Refining a nanobody against a LeuA allosteric domain

The starting design is a 124-residue nanobody set against a Chitinophagaceae protein containing the allosteric (dimerisation) domain of 2-isopropylmalate synthase, LeuA. The structures here and the verdict on each change are computed, with nothing measured in a lab.

Target sequence: MKNSYLMHIDEQTTQGIPLEDISFLSSFKANLLEELLEEISVVEVTLSNPGSNEVAALIKVGAQSGEYTGYSVAIRWEAAIAKAFESIRYHIDLIANSPVKENIN

Starting nanobody: QVQLQESGGGLVQAGGSLRLSCTVSGRRPKYLLLGWFRQAAGKGREFVAAMRWNNGVTYHTDSVKGRFTISKDSAKNTMYLQMNSLKPEDTAVYYCAHLNFLRRTLTPESALNWGQGTQVTVSS

Backbone model:
Amino acid sequence: MKNSYLMHIDEQTTQGIPLEDISFLSSFKANLLEELLEEISVVEVTLSNPGSNEVAALIKVGAQSGEYTGYSVAIRWEAAIAKAFESIRYHIDLIANSPVKENIN
Amino acid sequence: QVQLQESGGGLVQAGGSLRLSCTVSGRRPKYLLLGWFRQAAGKGREFVAAMRWNNGVTYHTDSVKGRFTISKDSAKNTMYLQMNSLKPEDTAVYYCAHLNFLRRTLTPESALNWGQGTQVTVSS
């Protein structure tokens, strides 16, 4: 998979999930975000265990406009990553369809 | 990256009209906030008007409301600024800008990319 951005993966789970599997799924999801945004420069993926039976995914996506963060917990690591990316997408969709304020407070 | 090119500037007498165009090309995201700014000689760039491409919502600075209208032609990937009832104080270089919608301000600091500018001169 060829990416226009740097991928940084920090796998901290007790499962020892292969980095290439994490990279593949995360790259697929990040490429979908590029359809919504200007060019992404970096994607950071952190997987950890918040409890004995769950995986937490913390996703940070860096772009020219700023940094986007998503977080999710799920039983399967694939789901945790997917939901964290969907959190980012959801926020982007919300902001993009909200009024621009001239004097922000 | 979104690429922007302005056209349509020129010399016009007070009371006249001009239509500026901003052609959008290159990599184009789904959510696009585009704006018009202007810079008079010796001054900073100031906001004129903006449009959300996906839903057509527009914004105008108070001094141009009722005289300037922002619009688009999606088939041509072009945003327009129709300028009517022009005044000498409208004289400036007009810039098209791709604005960061997350900054939630319509200021030059929100611009991610700029066009080259087009000169508008309104003679009295």
């Amino acid at each position: 998979m060829k990416n226009s951005y740097l991928m940084h993966i920090d796998e901290q789970t007790t499962q020892g999930i292969p980095l290439e599997d994490i990279s593949f799924l995360s790259s697929f999801k990040a490429n979908l975000l590029e359809e919504l945004l200007e060019e992404i420069s970096v994607v950071e993926v952190t997987l950890s265990n918040p409890g004995s039976n769950e995986v937490a995914a913390l996703i940070k996506v860096g772009a020219q406009s700023g940094e986007y963060t998503g977080y999710s917990v799920a039983i399967r690591w694939e789901a945790a990553i997917a939901k964290a990316f969907e959190s980012i997408r959801y926020h982007i969709d919300l902001i993009a369809n909200s009024p621009v304020k001239e004097n922000i407070n | 990256q979104v690429q922007l090119q302005e056209s349509g500037g020129g010399l016009v007498q007070a009371g006249g009209s001009l239509r500026l165009s901003c052609t959008v090309s290159g990599r184009r995201p789904k959510y696009l906030l585009l704006g018009w700014f202007r810079q008079a000689a010796g001054k900073g760039r100031e906001f004129v008007a903006a449009m959300r491409w996906n839903n057509g919502v527009t914004y105008h600075t108070d001094s141009v409301k009722g005289r300037f209208t922002i619009s688009k032609d999606s088939a041509k990937n072009t945003m327009y600024l129709q300028m009517n009832s022009l005044k000498p104080e409208d004289t400036a270089v007009y810039y098209c800008a791709h604005l960061n919608f997350l900054r939630r301000t319509l200021t030059p600091e929100s611009a991610l990319n700029w066009g080259q500018g087009t000169q508008v001169t309104v003679s009295s």

Residues are numbered sequentially along each chain, not by an antibody scheme. The nanobody's CDR1 loop lies along target residues Glu34 to Leu37 and reaches the helix bearing Ile92, Asp93 and Ala96. CDR2 meets the end of that helix and the loop after it, while CDR3 stretches from the target's Gln64 and Ser65 across to its Val100. Every change is made in the nanobody, and each variant is compared with the working design, the best so far.

1. In CDR3, Asn100 hydrogen-bonds to the backbone of target Ser65, and Phe101 rests on target Ile95 and Ala96. Does changing asparagine 100 to arginine and phenylalanine 101 to leucine give the target a stronger partner? No, a weaker one is predicted. The arginine touches Ser65 without the hydrogen bond, and the leucine only grazes the surface. Either loss could be responsible.

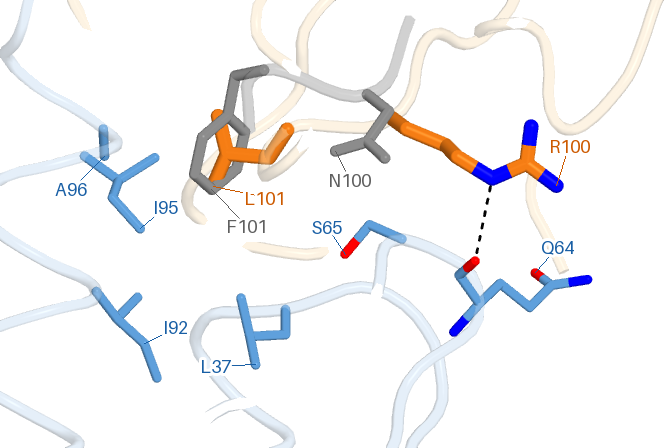
Asparagine 100 to arginine and phenylalanine 101 to leucine, with old side chains gray, new ones orange, and target residues including Ser65, Ile95 and Ala96 blue. In every panel, a dashed line is a polar contact in that particular model; only those that persist from model to model count as bonds in the text.

2. Pro29 in CDR1 sits against target Leu37. Is changing proline 29 to threonine likely to gain or lose affinity? A gain is predicted. Threonine contacts the target from Glu35 to Glu38 and hydrogen-bonds to Glu38, which the nanobody's His98 now engages too. Unlike proline, threonine can donate hydrogen bonds, which probably suits this acidic stretch. The variant becomes the working design.

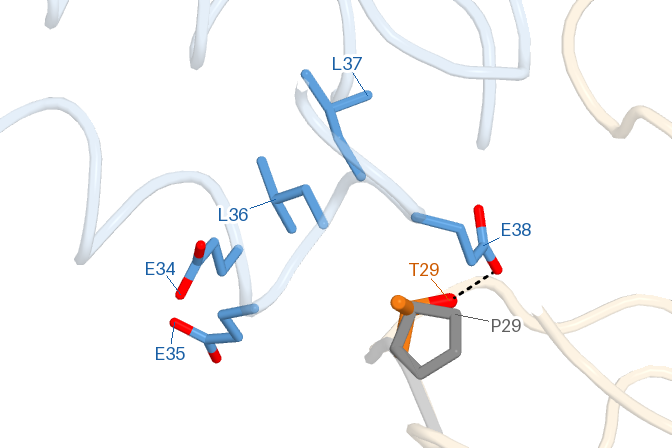
Proline 29 to threonine, beside target residues Glu34 to Glu38.

3. Tyr31 lies against target Leu36, Ile92 and Ala96 and hydrogen-bonds to Asp93. Does changing tyrosine 31 to lysine improve binding? No, predicted binding declines sharply, and the nanobody can no longer be placed reliably. Lysine might in principle pair with the aspartate, but its slim, charged side chain is probably a poor substitute for a ring on this largely hydrophobic patch.

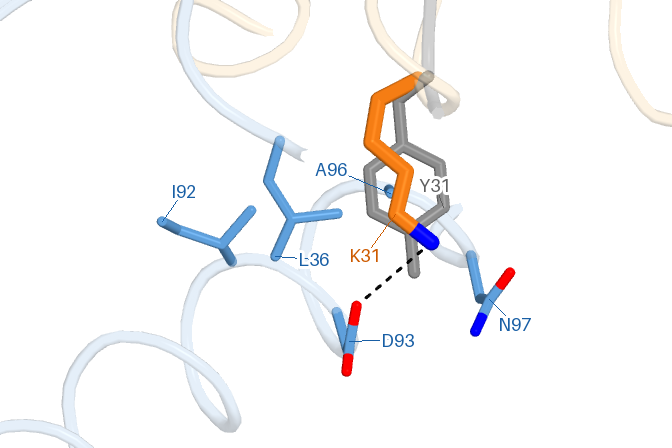
Tyrosine 31 to lysine, with target Leu36, Ile92, Asp93 and Ala96.

4. Leu102 contacts target Tyr68 and Ile95, and Leu112 contacts target Gln64. Is changing leucine 102 to alanine and leucine 112 to methionine a downgrade? No, it is a predicted upgrade. Alanine makes little contact, methionine covers both Gln64 and Ser65, and the nanobody's Phe101 gains target Leu37 and Ser65. A smaller neighbour may let that ring settle, though the two changes cannot be credited separately. Both are carried forward.

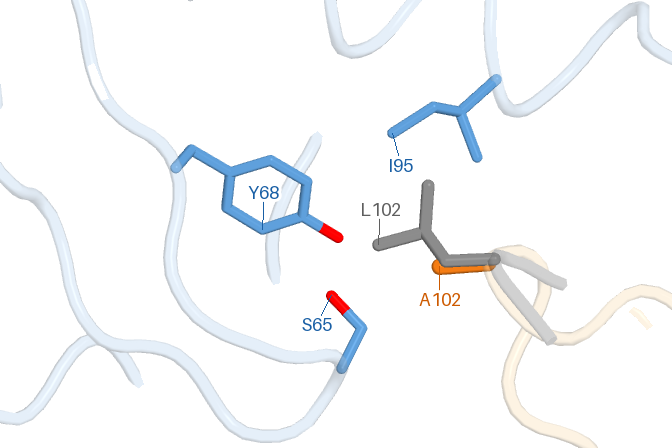
Leucine 102 to alanine, near target Ser65, Tyr68 and Ile95.

5. Thr29 touches target Glu35, Leu36 and Glu38, while Asn100 bonds to the backbone of target Ser65. With threonine 29 changed to asparagine and asparagine 100 to aspartate, would the variant bind less well? Yes, far less well in the model. Asn29 keeps the hydrogen bond to Glu38 but covers less surface, and Asp100 loses the backbone bond. Negative charge may be unwelcome on this acidic target, but either change could be at fault.

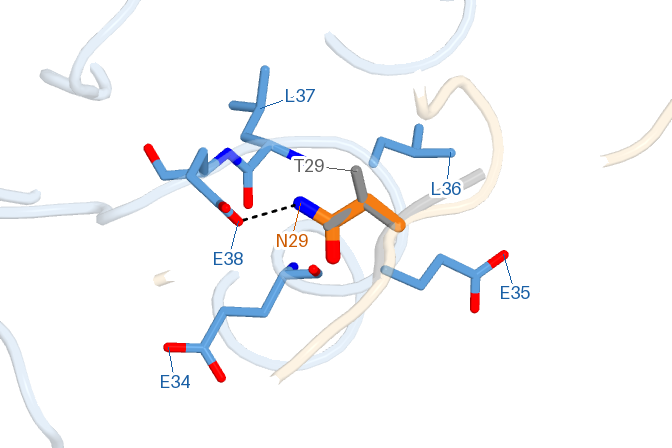
Threonine 29 to asparagine, beside target residues Glu34 to Glu38.

6. Thr105 in CDR3 only brushes target Lys101 and Ile104. Does changing threonine 105 to tyrosine make a stronger or a weaker candidate? Neither, by the prediction. The ring does lie against Lys101, but contact with a flexible lysine at the rim probably adds little. Threonine stays.

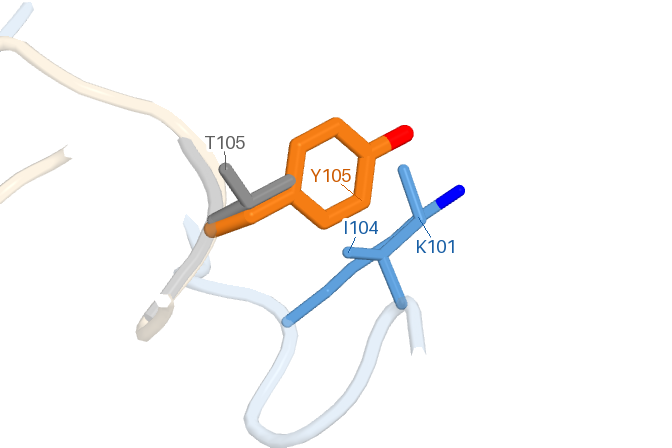
Threonine 105 to tyrosine, near target Lys101 and Ile104.

7. Tyr31 bonds to target Asp93 amid hydrophobic contacts, and Phe101 now spans target Leu37, Ser65, Ile92 and Ala96. Does changing tyrosine 31 to phenylalanine and phenylalanine 101 to leucine give a stronger partner? No, the computed partner is much weaker. Phe31 keeps the hydrophobic contacts but has no hydroxyl for Asp93, and Leu101 holds only Ala96. Both losses plausibly contribute.

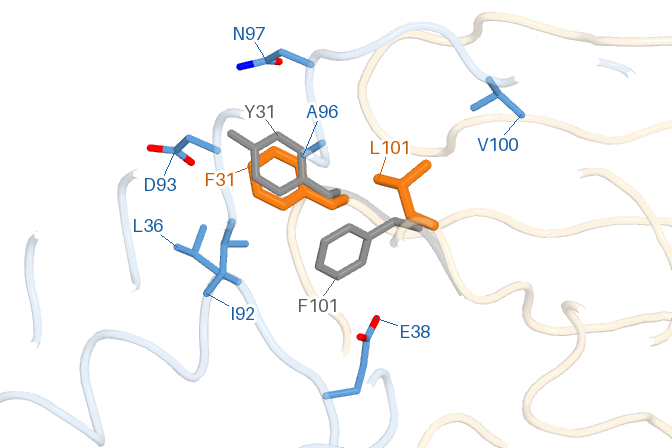
Tyrosine 31 to phenylalanine and phenylalanine 101 to leucine, with target Leu36, Ile92, Asp93 and Ala96.

8. Asn100 still sits on target Ser65, bonded to its backbone. Is changing asparagine 100 to tyrosine likely to gain or lose affinity? A large loss is expected. Tyrosine finds a hydrogen bond to target Gln64, but the backbone bond goes and the neighbouring Phe101 comes off Ser65. The ring may simply be too bulky here.

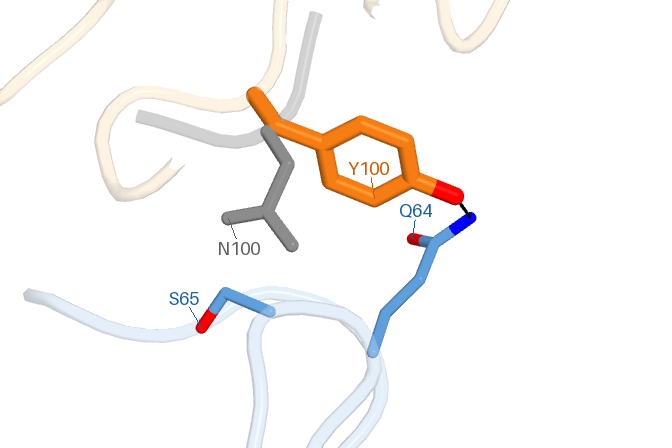
Asparagine 100 to tyrosine, beside target Gln64 and Ser65.

9. At the same contact with target Ser65, does changing asparagine 100 to serine improve binding? No, modelled binding declines. Serine still touches Ser65 but makes no hydrogen bond to it. It may be too small to fill the space that asparagine occupies.

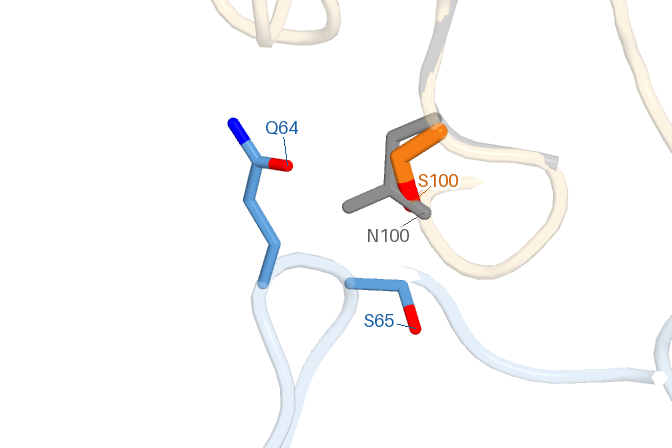
Asparagine 100 to serine, beside target Gln64 and Ser65.

10. Again starting from the residue bonded to target Ser65, is changing asparagine 100 to valine a downgrade? No, the prediction is essentially a lateral move. Valine rests on Ser65 with no hydrogen bond, so that bond appears dispensable, although contacts also shift elsewhere. A medium-sized, uncharged side chain may be what matters. The working design keeps asparagine.

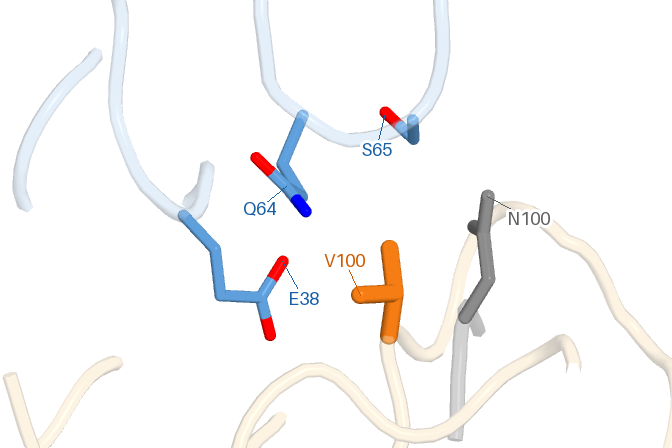
Asparagine 100 to valine, with target Glu38, Gln64 and Ser65.

11. Thr29 hydrogen-bonds to target Glu38, and Phe101 covers target Leu37, Ser65, Ile92 and Ala96. Would changing threonine 29 back to proline and phenylalanine 101 to isoleucine weaken binding? Yes, by a wide predicted margin. Proline touches only Glu38, without a hydrogen bond, and isoleucine only Ala96, while the nanobody's Tyr31 loses target Ile92. Undoing the earlier threonine gain probably explains part of this, but the shares are unknown.

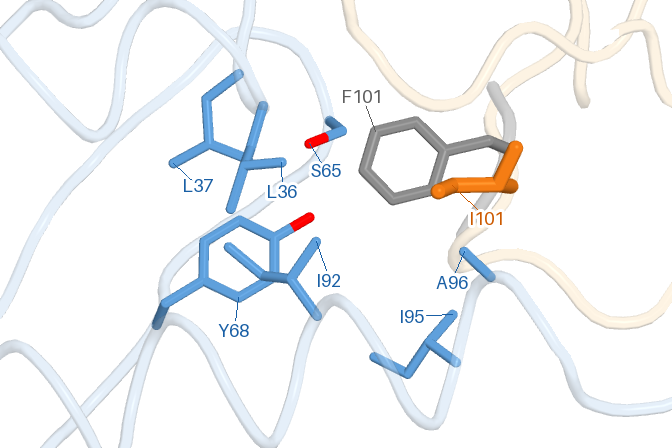
Phenylalanine 101 to isoleucine, among target Leu37, Ser65, Ile92 and Ala96.

12. Phe101 bridges target Leu37 and the helix carrying Ile92 and Ala96. Does changing phenylalanine 101 to serine make a stronger or a weaker candidate? Weaker, the model suggests. Serine scarcely reaches target Ile95 and Ala96. Because this change comes alone, it is the clearest sign that the ring's broad hydrophobic contact is useful.

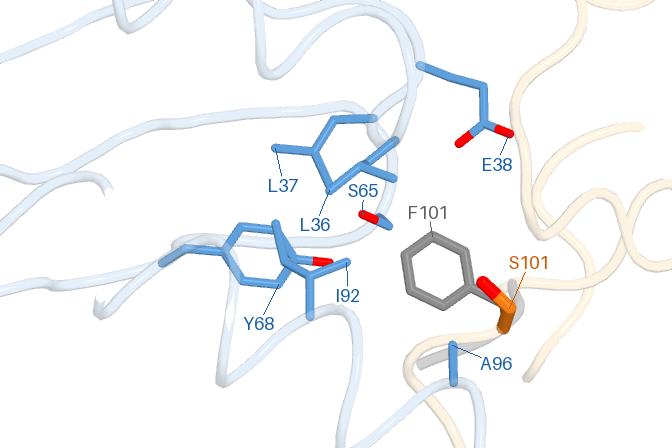
Phenylalanine 101 to serine, among target Leu37, Ser65, Ile92 and Ala96.

13. His98 in CDR3 leans on target Glu38 and hydrogen-bonds to it. Does changing histidine 98 to asparagine give a stronger partner? No, an equivalent one is predicted. Asparagine keeps the hydrogen bond, while the nanobody's Thr29 loses its own to Glu38 and new ones form elsewhere. An amide seems an adequate donor here, but histidine is retained.

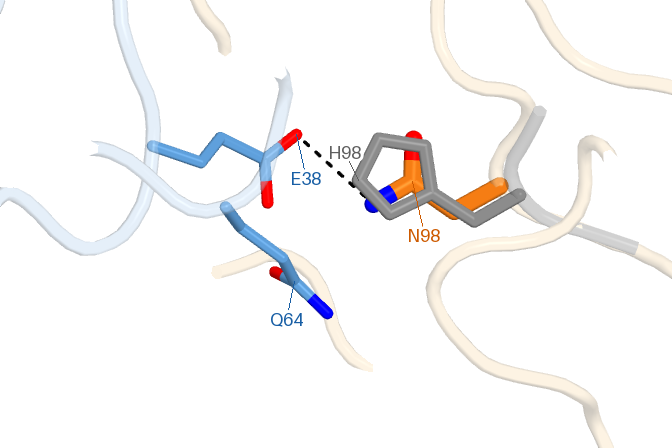
Histidine 98 to asparagine, near target Glu38 and Gln64.

14. Leu33 in CDR1 has no consistent contact with the target. Is changing leucine 33 to arginine likely to gain or lose affinity? It is predicted to gain. Arginine hydrogen-bonds to the backbone of target Ala96, and the nanobody's Arg27 and Arg52 regain backbone bonds to target Leu37 and Ser98. Carbonyls at the end of a helix often lack partners, which probably favors a long, positively charged donor. This is the new working design.

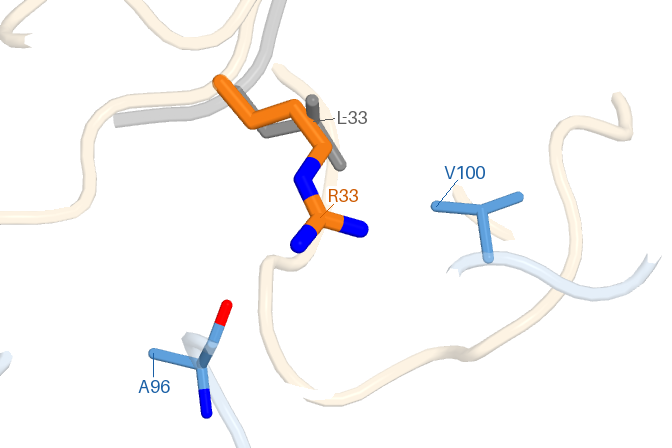
Leucine 33 to arginine, near target Ala96 and Val100.

15. Tyr31 hydrogen-bonds to target Asp93, and Asn100 to the backbone of target Ser65. Does changing tyrosine 31 to phenylalanine and asparagine 100 to arginine improve binding? No, computed binding falls steeply, and no dependable bound arrangement emerges. A missing hydroxyl and a bulky, charged residue at position 100 are both plausible causes, but neither change has been tried alone.

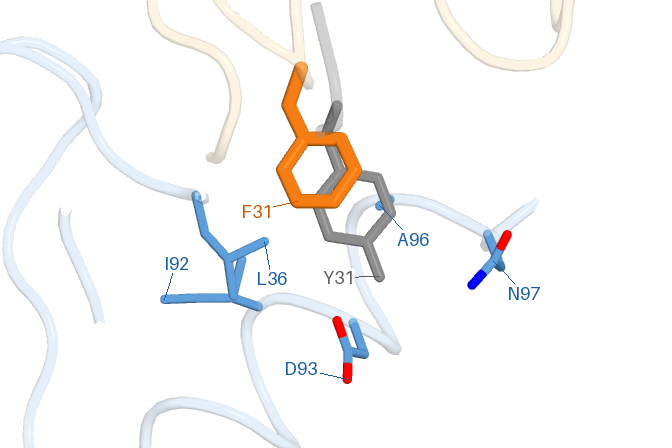
Tyrosine 31 to phenylalanine, with target Leu36, Ile92, Asp93 and Ala96.

16. Arg27 lies on target Glu34 and bonds to the backbones of Glu34 and Leu37. Is changing arginine 27 to lysine a downgrade? No, the two are predicted to be about level. Lysine trades the backbone bonds for a salt bridge with Glu34, so either positive residue seems to suit this acidic edge. Arginine remains.

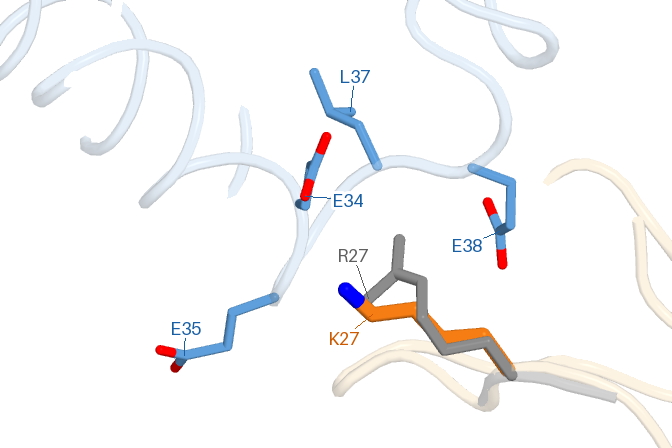
Arginine 27 to lysine, beside target Glu34, Glu35, Leu37 and Glu38.

17. Arg104 bonds to the backbone of target Pro99 and pairs main chain to main chain with target Lys101. Would changing arginine 104 to aspartate make the design bind less well? No, it is expected to bind about as well. The main-chain pairing survives, and a salt bridge with Lys101 replaces the Pro99 bond, which may explain why reversing the charge is tolerated. The change is not kept.

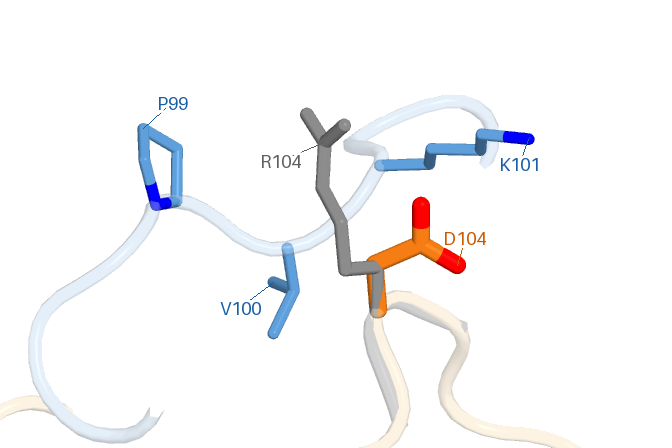
Arginine 104 to aspartate, beside target Pro99, Val100 and Lys101.

18. Thr107 makes only glancing contact with target Asn103. Does changing threonine 107 to histidine make a stronger or a weaker candidate? Neither, as modelled. Histidine merely skims target Ile104 and Asn105 at the end of the chain, probably too peripheral a contact to matter. The working design stands.

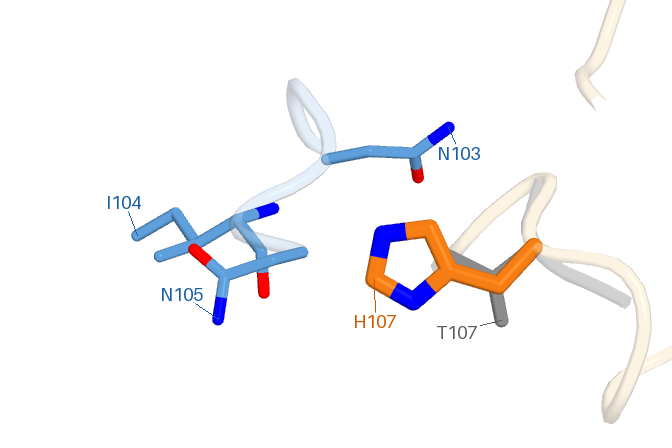
Threonine 107 to histidine, near target Asn103, Ile104 and Asn105.

19. Leu106 rests on target Val100. Does changing leucine 106 to glycine give a stronger partner? No, the model gives a weaker one. The Val100 contact disappears, as does the main-chain bond between the nanobody's Arg104 and target Lys101. Glycine removes a hydrophobic contact and may also loosen this part of CDR3.

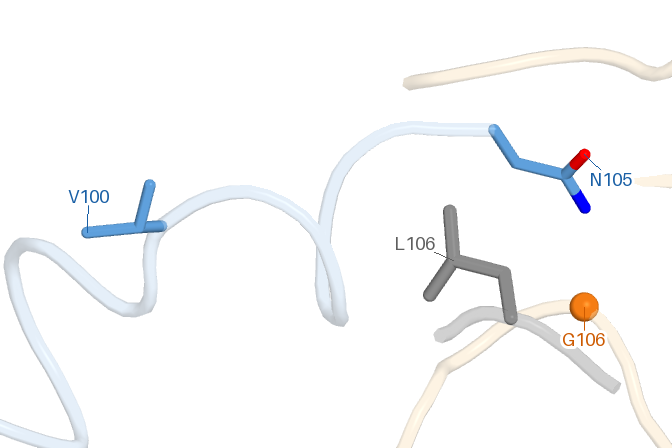
Leucine 106 to glycine, with target Val100 and Asn105.

The best design overall is variant 14, which carries proline 29 to threonine, leucine 33 to arginine, leucine 102 to alanine and leucine 112 to methionine. Its interface is modelled with confidence, and it is predicted to bind far better than the starting design.

Final nanobody: QVQLQESGGGLVQAGGSLRLSCTVSGRRTKYLRLGWFRQAAGKGREFVAAMRWNNGVTYHTDSVKGRFTISKDSAKNTMYLQMNSLKPEDTAVYYCAHLNFARRTLTPESAMNWGQGTQVTVSS

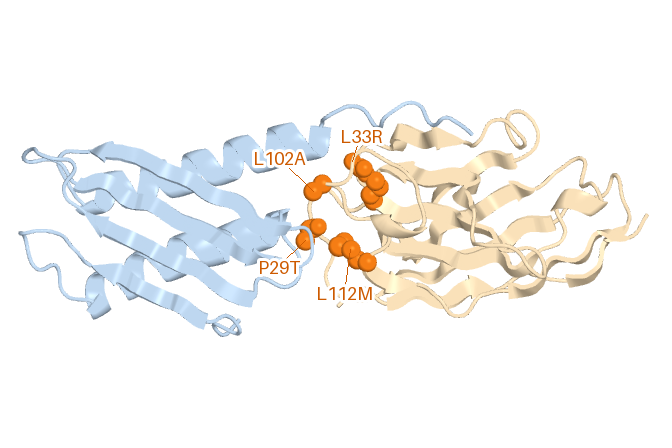
The final complex, with the target pale blue, the nanobody pale orange and the side chains that differ from the start as orange spheres.

So what does this target want? The predictions favor two aromatic anchors on the surface formed by its Leu36, Leu37, Ile92 and Ala96: tyrosine at nanobody position 31, which also bonds to target Asp93, and phenylalanine at 101. Around them, they favor hydrogen-bond donors, with threonine at 29 and histidine or asparagine at 98 facing target Glu38, arginine at 33 reaching the backbone of target Ala96, and arginine or lysine at 27 beside target Glu34.

In CDR3, the predictions favor a medium-sized, uncharged residue at 100, either asparagine or valine, and a hydrophobic side chain such as leucine at 106 against target Val100. Alanine at 102 and methionine at 112 help as a pair, while 104, 105 and 107 tolerate the substitutions tried. The things to avoid are replacing either aromatic anchor, returning to proline at 29, stripping the side chain from 106, and putting a bulky or very small residue at 100. Charge at 100 also looks risky, though it appears only alongside other changes.